Engineer: The site centres on a phenylalanine in a loop of the target, a TIGR02646 family protein from Thiotrichaceae.

The target sequence is: MRYIHKQAAPDFFVTEIEQPEFDDSTFSLHCKTRLREYISTEQQQLCAYCEAKLEKNHSHLEHMEPQKQNPKRRFDYQNLVASCDGGNASCSEQERDAYEGFDINSCGHRKDNAFDESLFLNPVVVKNIQAHFNYDRNTAEISASELAPAKASYMIDLLHLNSVYLCVSRDQARIAFVKVLINKTPQIQQQMLKQSRPFISFLQACFQQKEPQSK

The starting minibinder, 71 residues long, is: KKLEKLWRLLRSIRREGPFDFDIDDYDFDDDDDDEEDLKEFGELIKEILKKGGNSYADLLREINEFARRRR

Folding the sequences together gives this model.
Amino acid sequence: MRYIHKQAAPDFFVTEIEQPEFDDSTFSLHCKTRLREYISTEQQQLCAYCEAKLEKNHSHLEHMEPQKQNPKRRFDYQNLVASCDGGNASCSEQERDAYEGFDINSCGHRKDNAFDESLFLNPVVVKNIQAHFNYDRNTAEISASELAPAKASYMIDLLHLNSVYLCVSRDQARIAFVKVLINKTPQIQQQMLKQSRPFISFLQACFQQKEPQSK
Amino acid sequence: KKLEKLWRLLRSIRREGPFDFDIDDYDFDDDDDDEEDLKEFGELIKEILKKGGNSYADLLREINEFARRRR
Repeated sequence: MRYIHKQAAPDFFVTEIEQPEFDDSTFSLHCKTRLREYISTEQQQLCAYCEAKLEKNHSHLEHMEPQKQNPKRRFDYQNLVASCDGGNASCSEQERDAYEGFDINSCGHRKDNAFDESLFLNPVVVKNIQAHFNYDRNTAEISASELAPAKASYMIDLLHLNSVYLCVSRDQARIAFVKVLINKTPQIQQQMLKQSRPFISFLQACFQQKEPQSK
Repeated sequence: KKLEKLWRLLRSIRREGPFDFDIDDYDFDDDDDDEEDLKEFGELIKEILKKGGNSYADLLREINEFARRRR
């Protein structure tokens, strides 16, 4: 999970929500679609939570603090991120059979209206959020680091970040990235780990060389 | 539920490695209805992993095939 540096709210969104008769029922599908695409670009096409590639038809606007708990933040741009729709919506028909019988719901749809302000690690606020999580190269599991283990554990459970689908997806990204690294210099390999790509935090945990810190 | 147990066992074997994993040390759930099937699956997965080269996608197919045969 990476820090999201949000920009100012886009003019088309500000114009829409400032209309005199604006409410939830007048929030146009066209504006919601543009907003989701704008926020997806802001996030380099990665899910705010799991870092899966965001697909146009398999992503949604996510209220990190739910509308039900704080209606005042319903249209707060800083509370809006793009989330994947979770495994069920992102699977092809062929993949769907492989996951039959598993609960692969994850990210925004898994979280739904659940929110504990004291535990939630907000990727828009917590600049070092990536350091709160560790990964196992062999299992592709995410775990809490020692920084704030109760908060990180809450996030992992809340978002189902160790679903079968996400573990398989991270492992597939690792295997594919190994192929990309073939015949690359160490300098190029490090540069490739700085580029935004699906599951980049996991790939960095697997392949980033730890620089000597003491001399 | 059986699928989830098979998945957890597979992850445990992959975490420790197929040569280091001991099924007798595995912490089965409180409800052990599936313990015999899990031990059989564990030995199957250990043999597959000892041959190397299996992705989670391939191993997920093994889970599904094993569960289907044990209906």

Analyst: Every structure and binding outcome here is computed, and none is measured in an assay. Each trial is compared with the parent, the best design so far.

Engineer: Binder Leu3, in helix 1, rests against target Gly101 and that phenylalanine, Phe102. What does L3V do to affinity?

Analyst: It raises predicted affinity, so the swap is kept. Val3 touches the same residues, while binder Lys1 reaches Gly101 and binder Leu60 loses target Val164. A shorter branched side chain may sit more neatly against this loop.

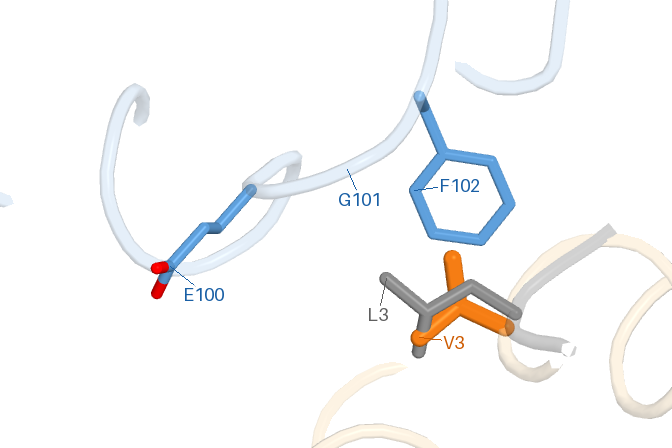
L3V is shown with the old side chain gray, the new one orange, and target Glu100, Gly101 and Phe102 blue. The close-ups each come from a single predicted structure, whose polar contacts are dashed; only those that persist from model to model count as bonds in the text.

Engineer: Binder Leu60, in helix 3, nestles against target Ala98, Tyr99 and Phe102. Any binding benefit from L60F?

Analyst: None, it's a large predicted liability. Phe60 keeps those partners and adds target Val164, so the contacts don't explain the loss. The ring may be too bulky.

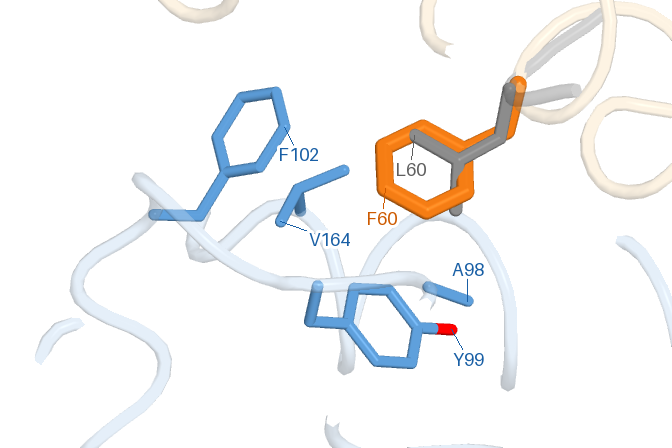
L60F is shown with target Ala98, Tyr99, Phe102 and Val164.

Engineer: Binder Arg14 lies against target Asn138, hydrogen-bonds to its backbone, and forms a salt bridge with target Asp171, close to the target's like-charged Arg174. Does R14N improve complementarity?

Analyst: No, modelled binding worsens sharply, and the binder has no reliable placement. Asparagine is probably too short to reach arginine's partners.

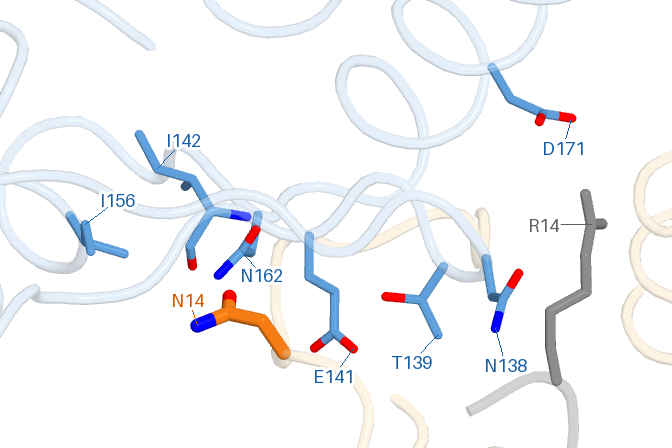
R14N is laid onto the parent's pose, with target residues including Asn138, Thr139 and Asp171.

Engineer: Binder Glu4 leans on target Phe102. How does E4K affect affinity?

Analyst: It greatly reduces predicted affinity, leaving the pose uncertain. Reversing the charge may upset the fit beside that loop or the balance of an already lysine-rich helix.

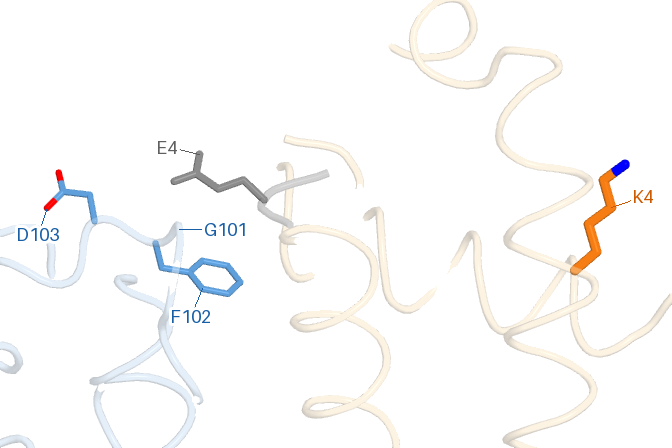
E4K is laid onto the parent's pose beside target Gly101, Phe102 and Asp103.

Engineer: Back at binder Leu60, against target Ala98, Tyr99 and Phe102, is there any benefit from L60S?

Analyst: None, it's a heavy computed liability, with no dependable pose. Small, polar serine probably cannot cover this hydrophobic patch.

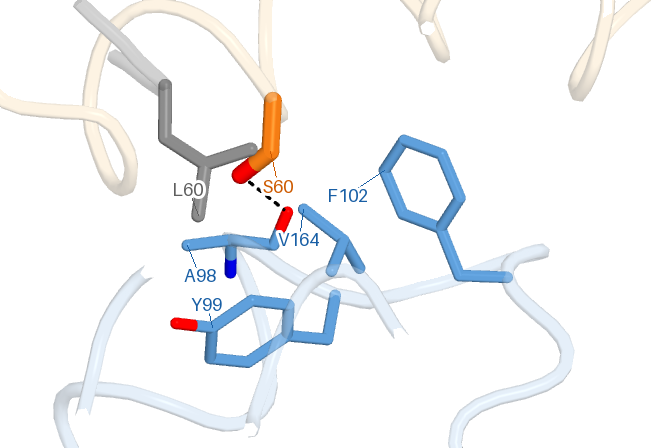
L60S is shown with target Ala98, Tyr99, Phe102 and Val164.

Engineer: Binder Glu4 and Leu60 both touch target Phe102, and Leu60 also meets Ala98 and Tyr99. Does E4M+L60F improve the fit?

Analyst: No, predicted binding is far worse, and the placement is uncertain. L60F alone is already damaging, so I can only infer that methionine fails to rescue it.

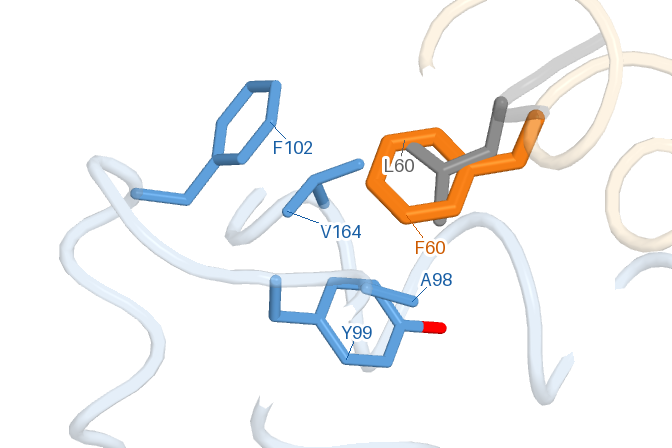
The L60F swap of this pair is shown with target Ala98, Tyr99, Phe102 and Val164.

Engineer: Binder Arg68, in helix 3, makes no lasting contact with the target. What does R68H do to affinity?

Analyst: It leaves predicted affinity about the same, and the parent stays. His68 finds no steady partner either, which probably explains the tolerance, although binder Arg14 loses its packing against target Asn138.

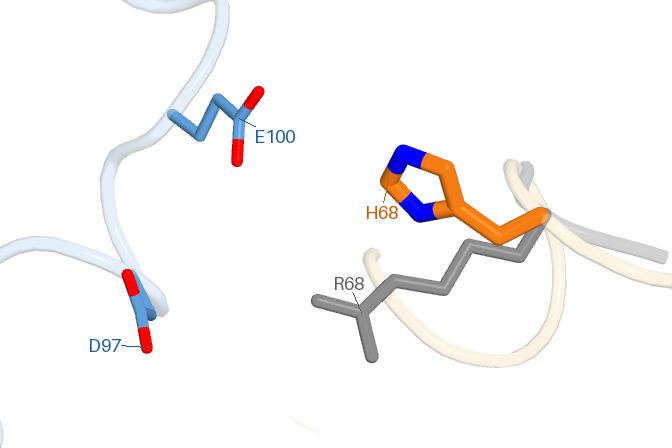
R68H is shown with target Asp97 and Glu100.

Engineer: Binder Val3 covers target Gly101 and Phe102. Any gain from V3A?

Analyst: None, it's a large predicted loss. Ala3 keeps only Phe102, and the binder shifts. A lone methyl group seems too small, making valine the best fit of the three sizes tried.

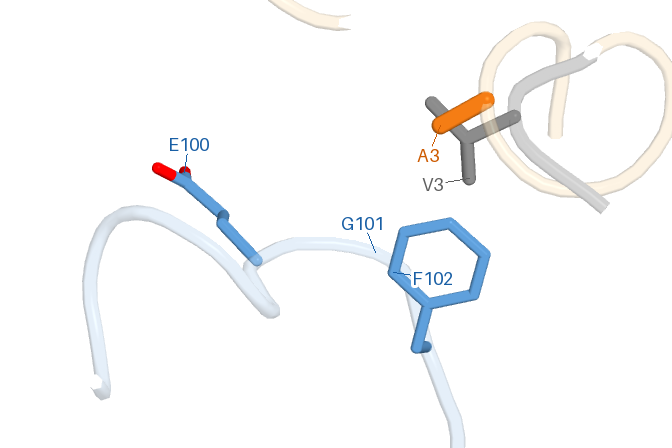
V3A is shown with target Glu100, Gly101 and Phe102.

Engineer: Binder Asn64, in helix 3, hydrogen-bonds to the backbone of target Ala98. Does N64D improve complementarity?

Analyst: No, computed binding is much worse, with no trustworthy pose. Aspartate has a similar shape but cannot donate a hydrogen bond to a backbone carbonyl, and target Asp97 and Glu100 may repel it.

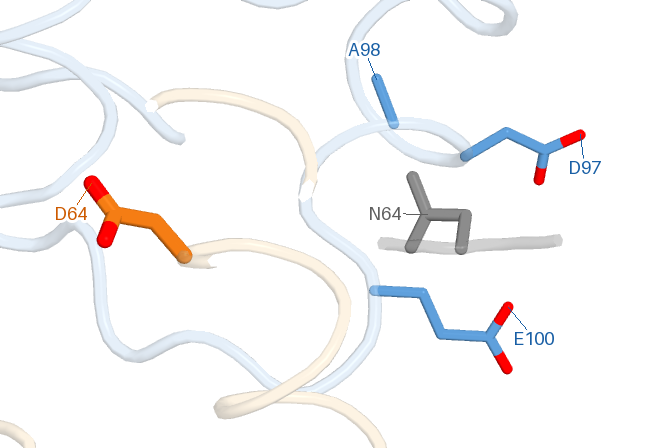
N64D is laid onto the parent's pose beside target Asp97, Ala98 and Glu100.

Engineer: Binder Arg11, in helix 1, lies against target Glu141 and forms a salt bridge with it. What does R11E do to affinity?

Analyst: It reduces predicted affinity steeply, and no clear pose emerges. The likely cause is repulsion between facing carboxylates.

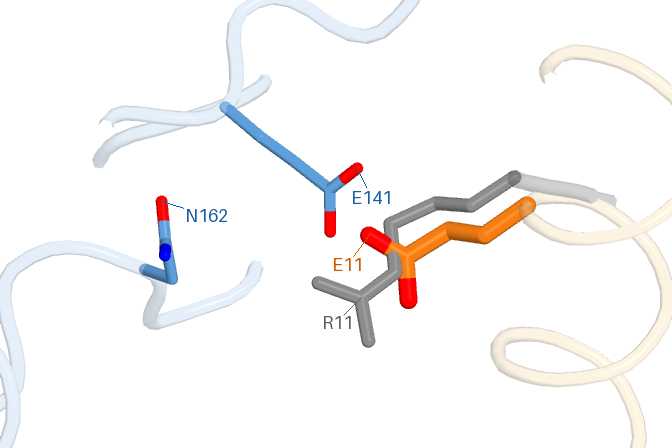
R11E is shown with target Glu141 and Asn162.

Engineer: Binder Lys1, in the opening loop, touches target Gly101, while binder Arg11 pairs with target Glu141. Any benefit from K1S+R11Q?

Analyst: Yes, a predicted benefit, and both swaps enter the parent. Ser1 hydrogen-bonds to the Gly101 backbone. Gln11 bonds to the backbone of target Thr139 and touches both Thr139 and Glu141. Binder Arg14 and Arg15 stop packing against target Asn138 and Thr139 respectively, and binder Tyr56 loses its backbone hydrogen bond to target Asp171. The new bonds may outweigh those losses, but neither swap can take the credit alone. The Arg11 salt bridge appears dispensable.

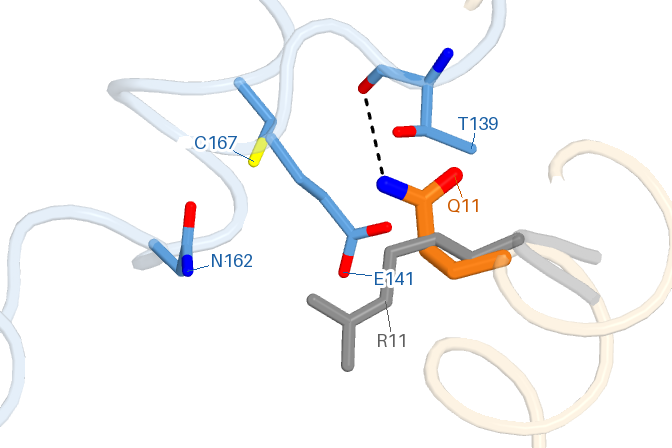
The R11Q swap of this pair is shown with target Thr139, Glu141, Asn162 and Cys167.

Engineer: Binder Arg14 now has just its hydrogen bond to the backbone of target Asn138. Does R14F improve the fit?

Analyst: No, modelled binding worsens greatly, without a reliable pose. A phenyl ring cannot donate that bond, which may be the reason.

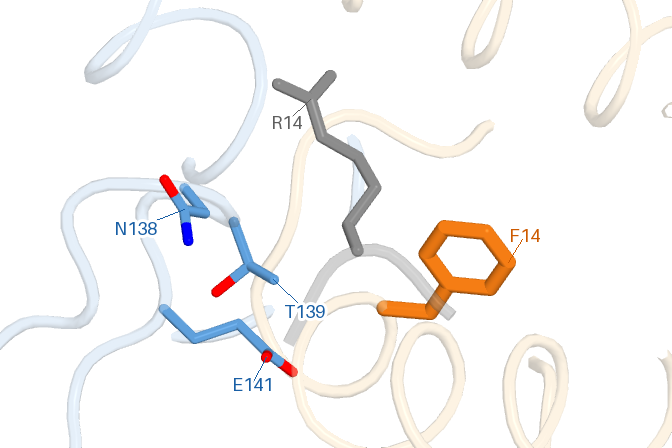
R14F is laid onto the parent's pose beside target Asn138, Thr139 and Glu141.

Engineer: And what does R14D, replacing that same donor to target Asn138, do to affinity?

Analyst: It cuts predicted affinity severely, again with uncertain placement. Aspartate is short and acidic. Together with asparagine and phenylalanine, it suggests that this position needs a long hydrogen-bond donor, perhaps a positive one.

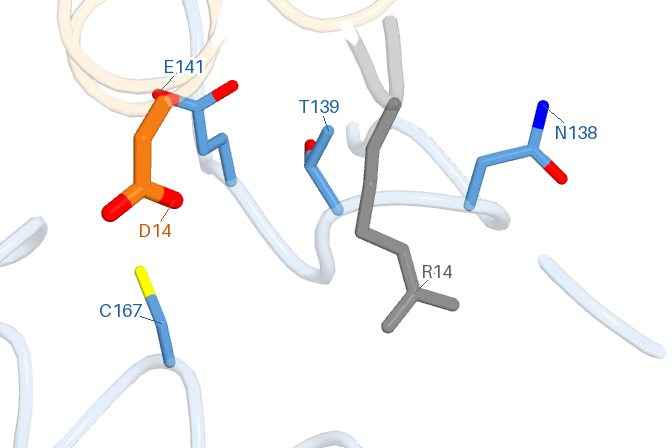
R14D is laid onto the parent's pose beside target Asn138, Thr139, Glu141 and Cys167.

Engineer: Binder Ile63, in helix 3, only grazes target Phe102. Any benefit from I63V?

Analyst: None, it's a major predicted liability. Val63 has no stable target contact, the binder moves, and its Trp7 loses target Cys167. Isoleucine may brace the helices that present the binding surface.

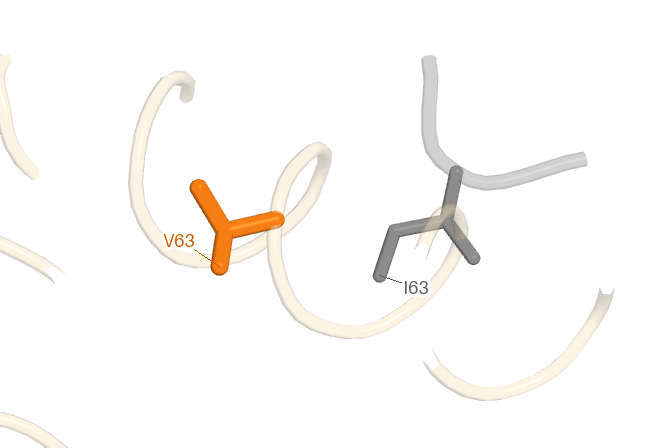
I63V is shown with the old binder laid onto the new pose, with no target residue close enough to draw.

Engineer: Binder Tyr56, in helix 3, touches target Thr139, Val168 and Asp171 and hydrogen-bonds to the Thr139 backbone. Does Y56L improve complementarity?

Analyst: Yes, predicted binding improves, and this becomes the parent. Leu56 gives up Thr139, keeps Val168 and Asp171, adds target Cys167, and bonds to Asp171 through its own backbone. Binder Arg15 and Leu60 pick up contacts with target Thr139 and Ala98 respectively. Leucine may fit the target helix more snugly, while binder Gln11 still supplies a bond to Thr139.

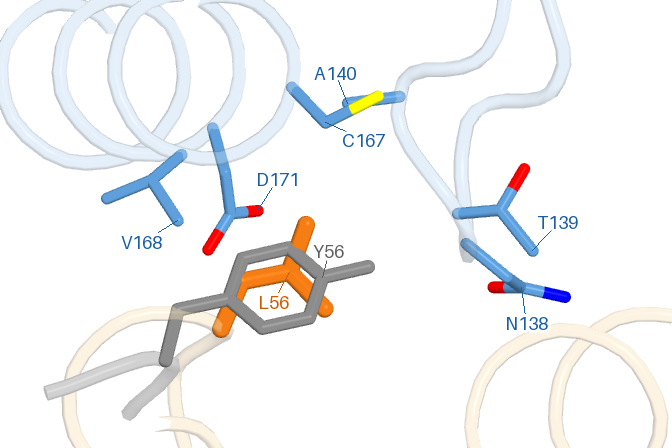
Y56L is shown with target residues including Thr139, Cys167, Val168 and Asp171.

Engineer: Which design is best overall?

Analyst: K1S+L3V+R11Q+Y56L, which is predicted to bind far better than the start and has a confidently modelled interface.

Its sequence is: SKVEKLWRLLQSIRREGPFDFDIDDYDFDDDDDDEEDLKEFGELIKEILKKGGNSLADLLREINEFARRRR

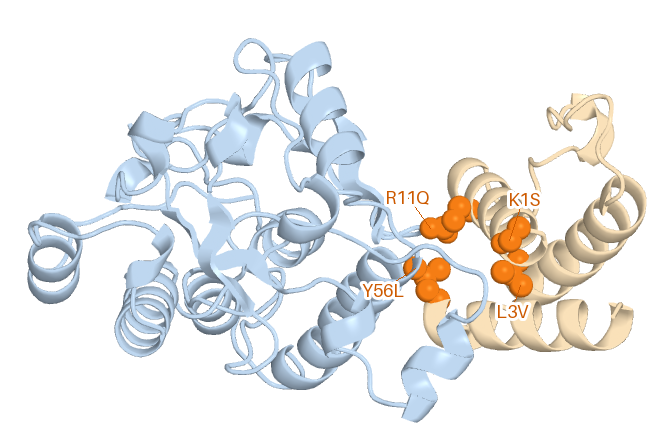
The final complex has the target in pale blue, the binder in pale orange, and side chains that differ from the start as orange spheres.

Engineer: So what does this target want from a binder?

Analyst: The predictions favor carefully sized hydrophobic side chains. Binder Val3 and Leu60 meet target Phe102, binder Leu56 meets target Cys167 and Val168, and binder Trp7, never swapped, spans both patches. Binder Ile63 seems to support them.

Around that core, they favor polar side chains that reach the target's backbone: binder Ser1 to Gly101, Glu4 to Asp103, Gln11 to Thr139, Arg14 to Asn138 and Asn64 to Ala98. Binder Arg15 supplies a salt bridge to target Glu141, and binder position 68 tolerates histidine.

On the binder, they disfavor acids at 11, 14 and 64, lysine at 4, asparagine or phenylalanine at 14, a bulky ring or small polar group at 60, and trimming Val3 or Ile63.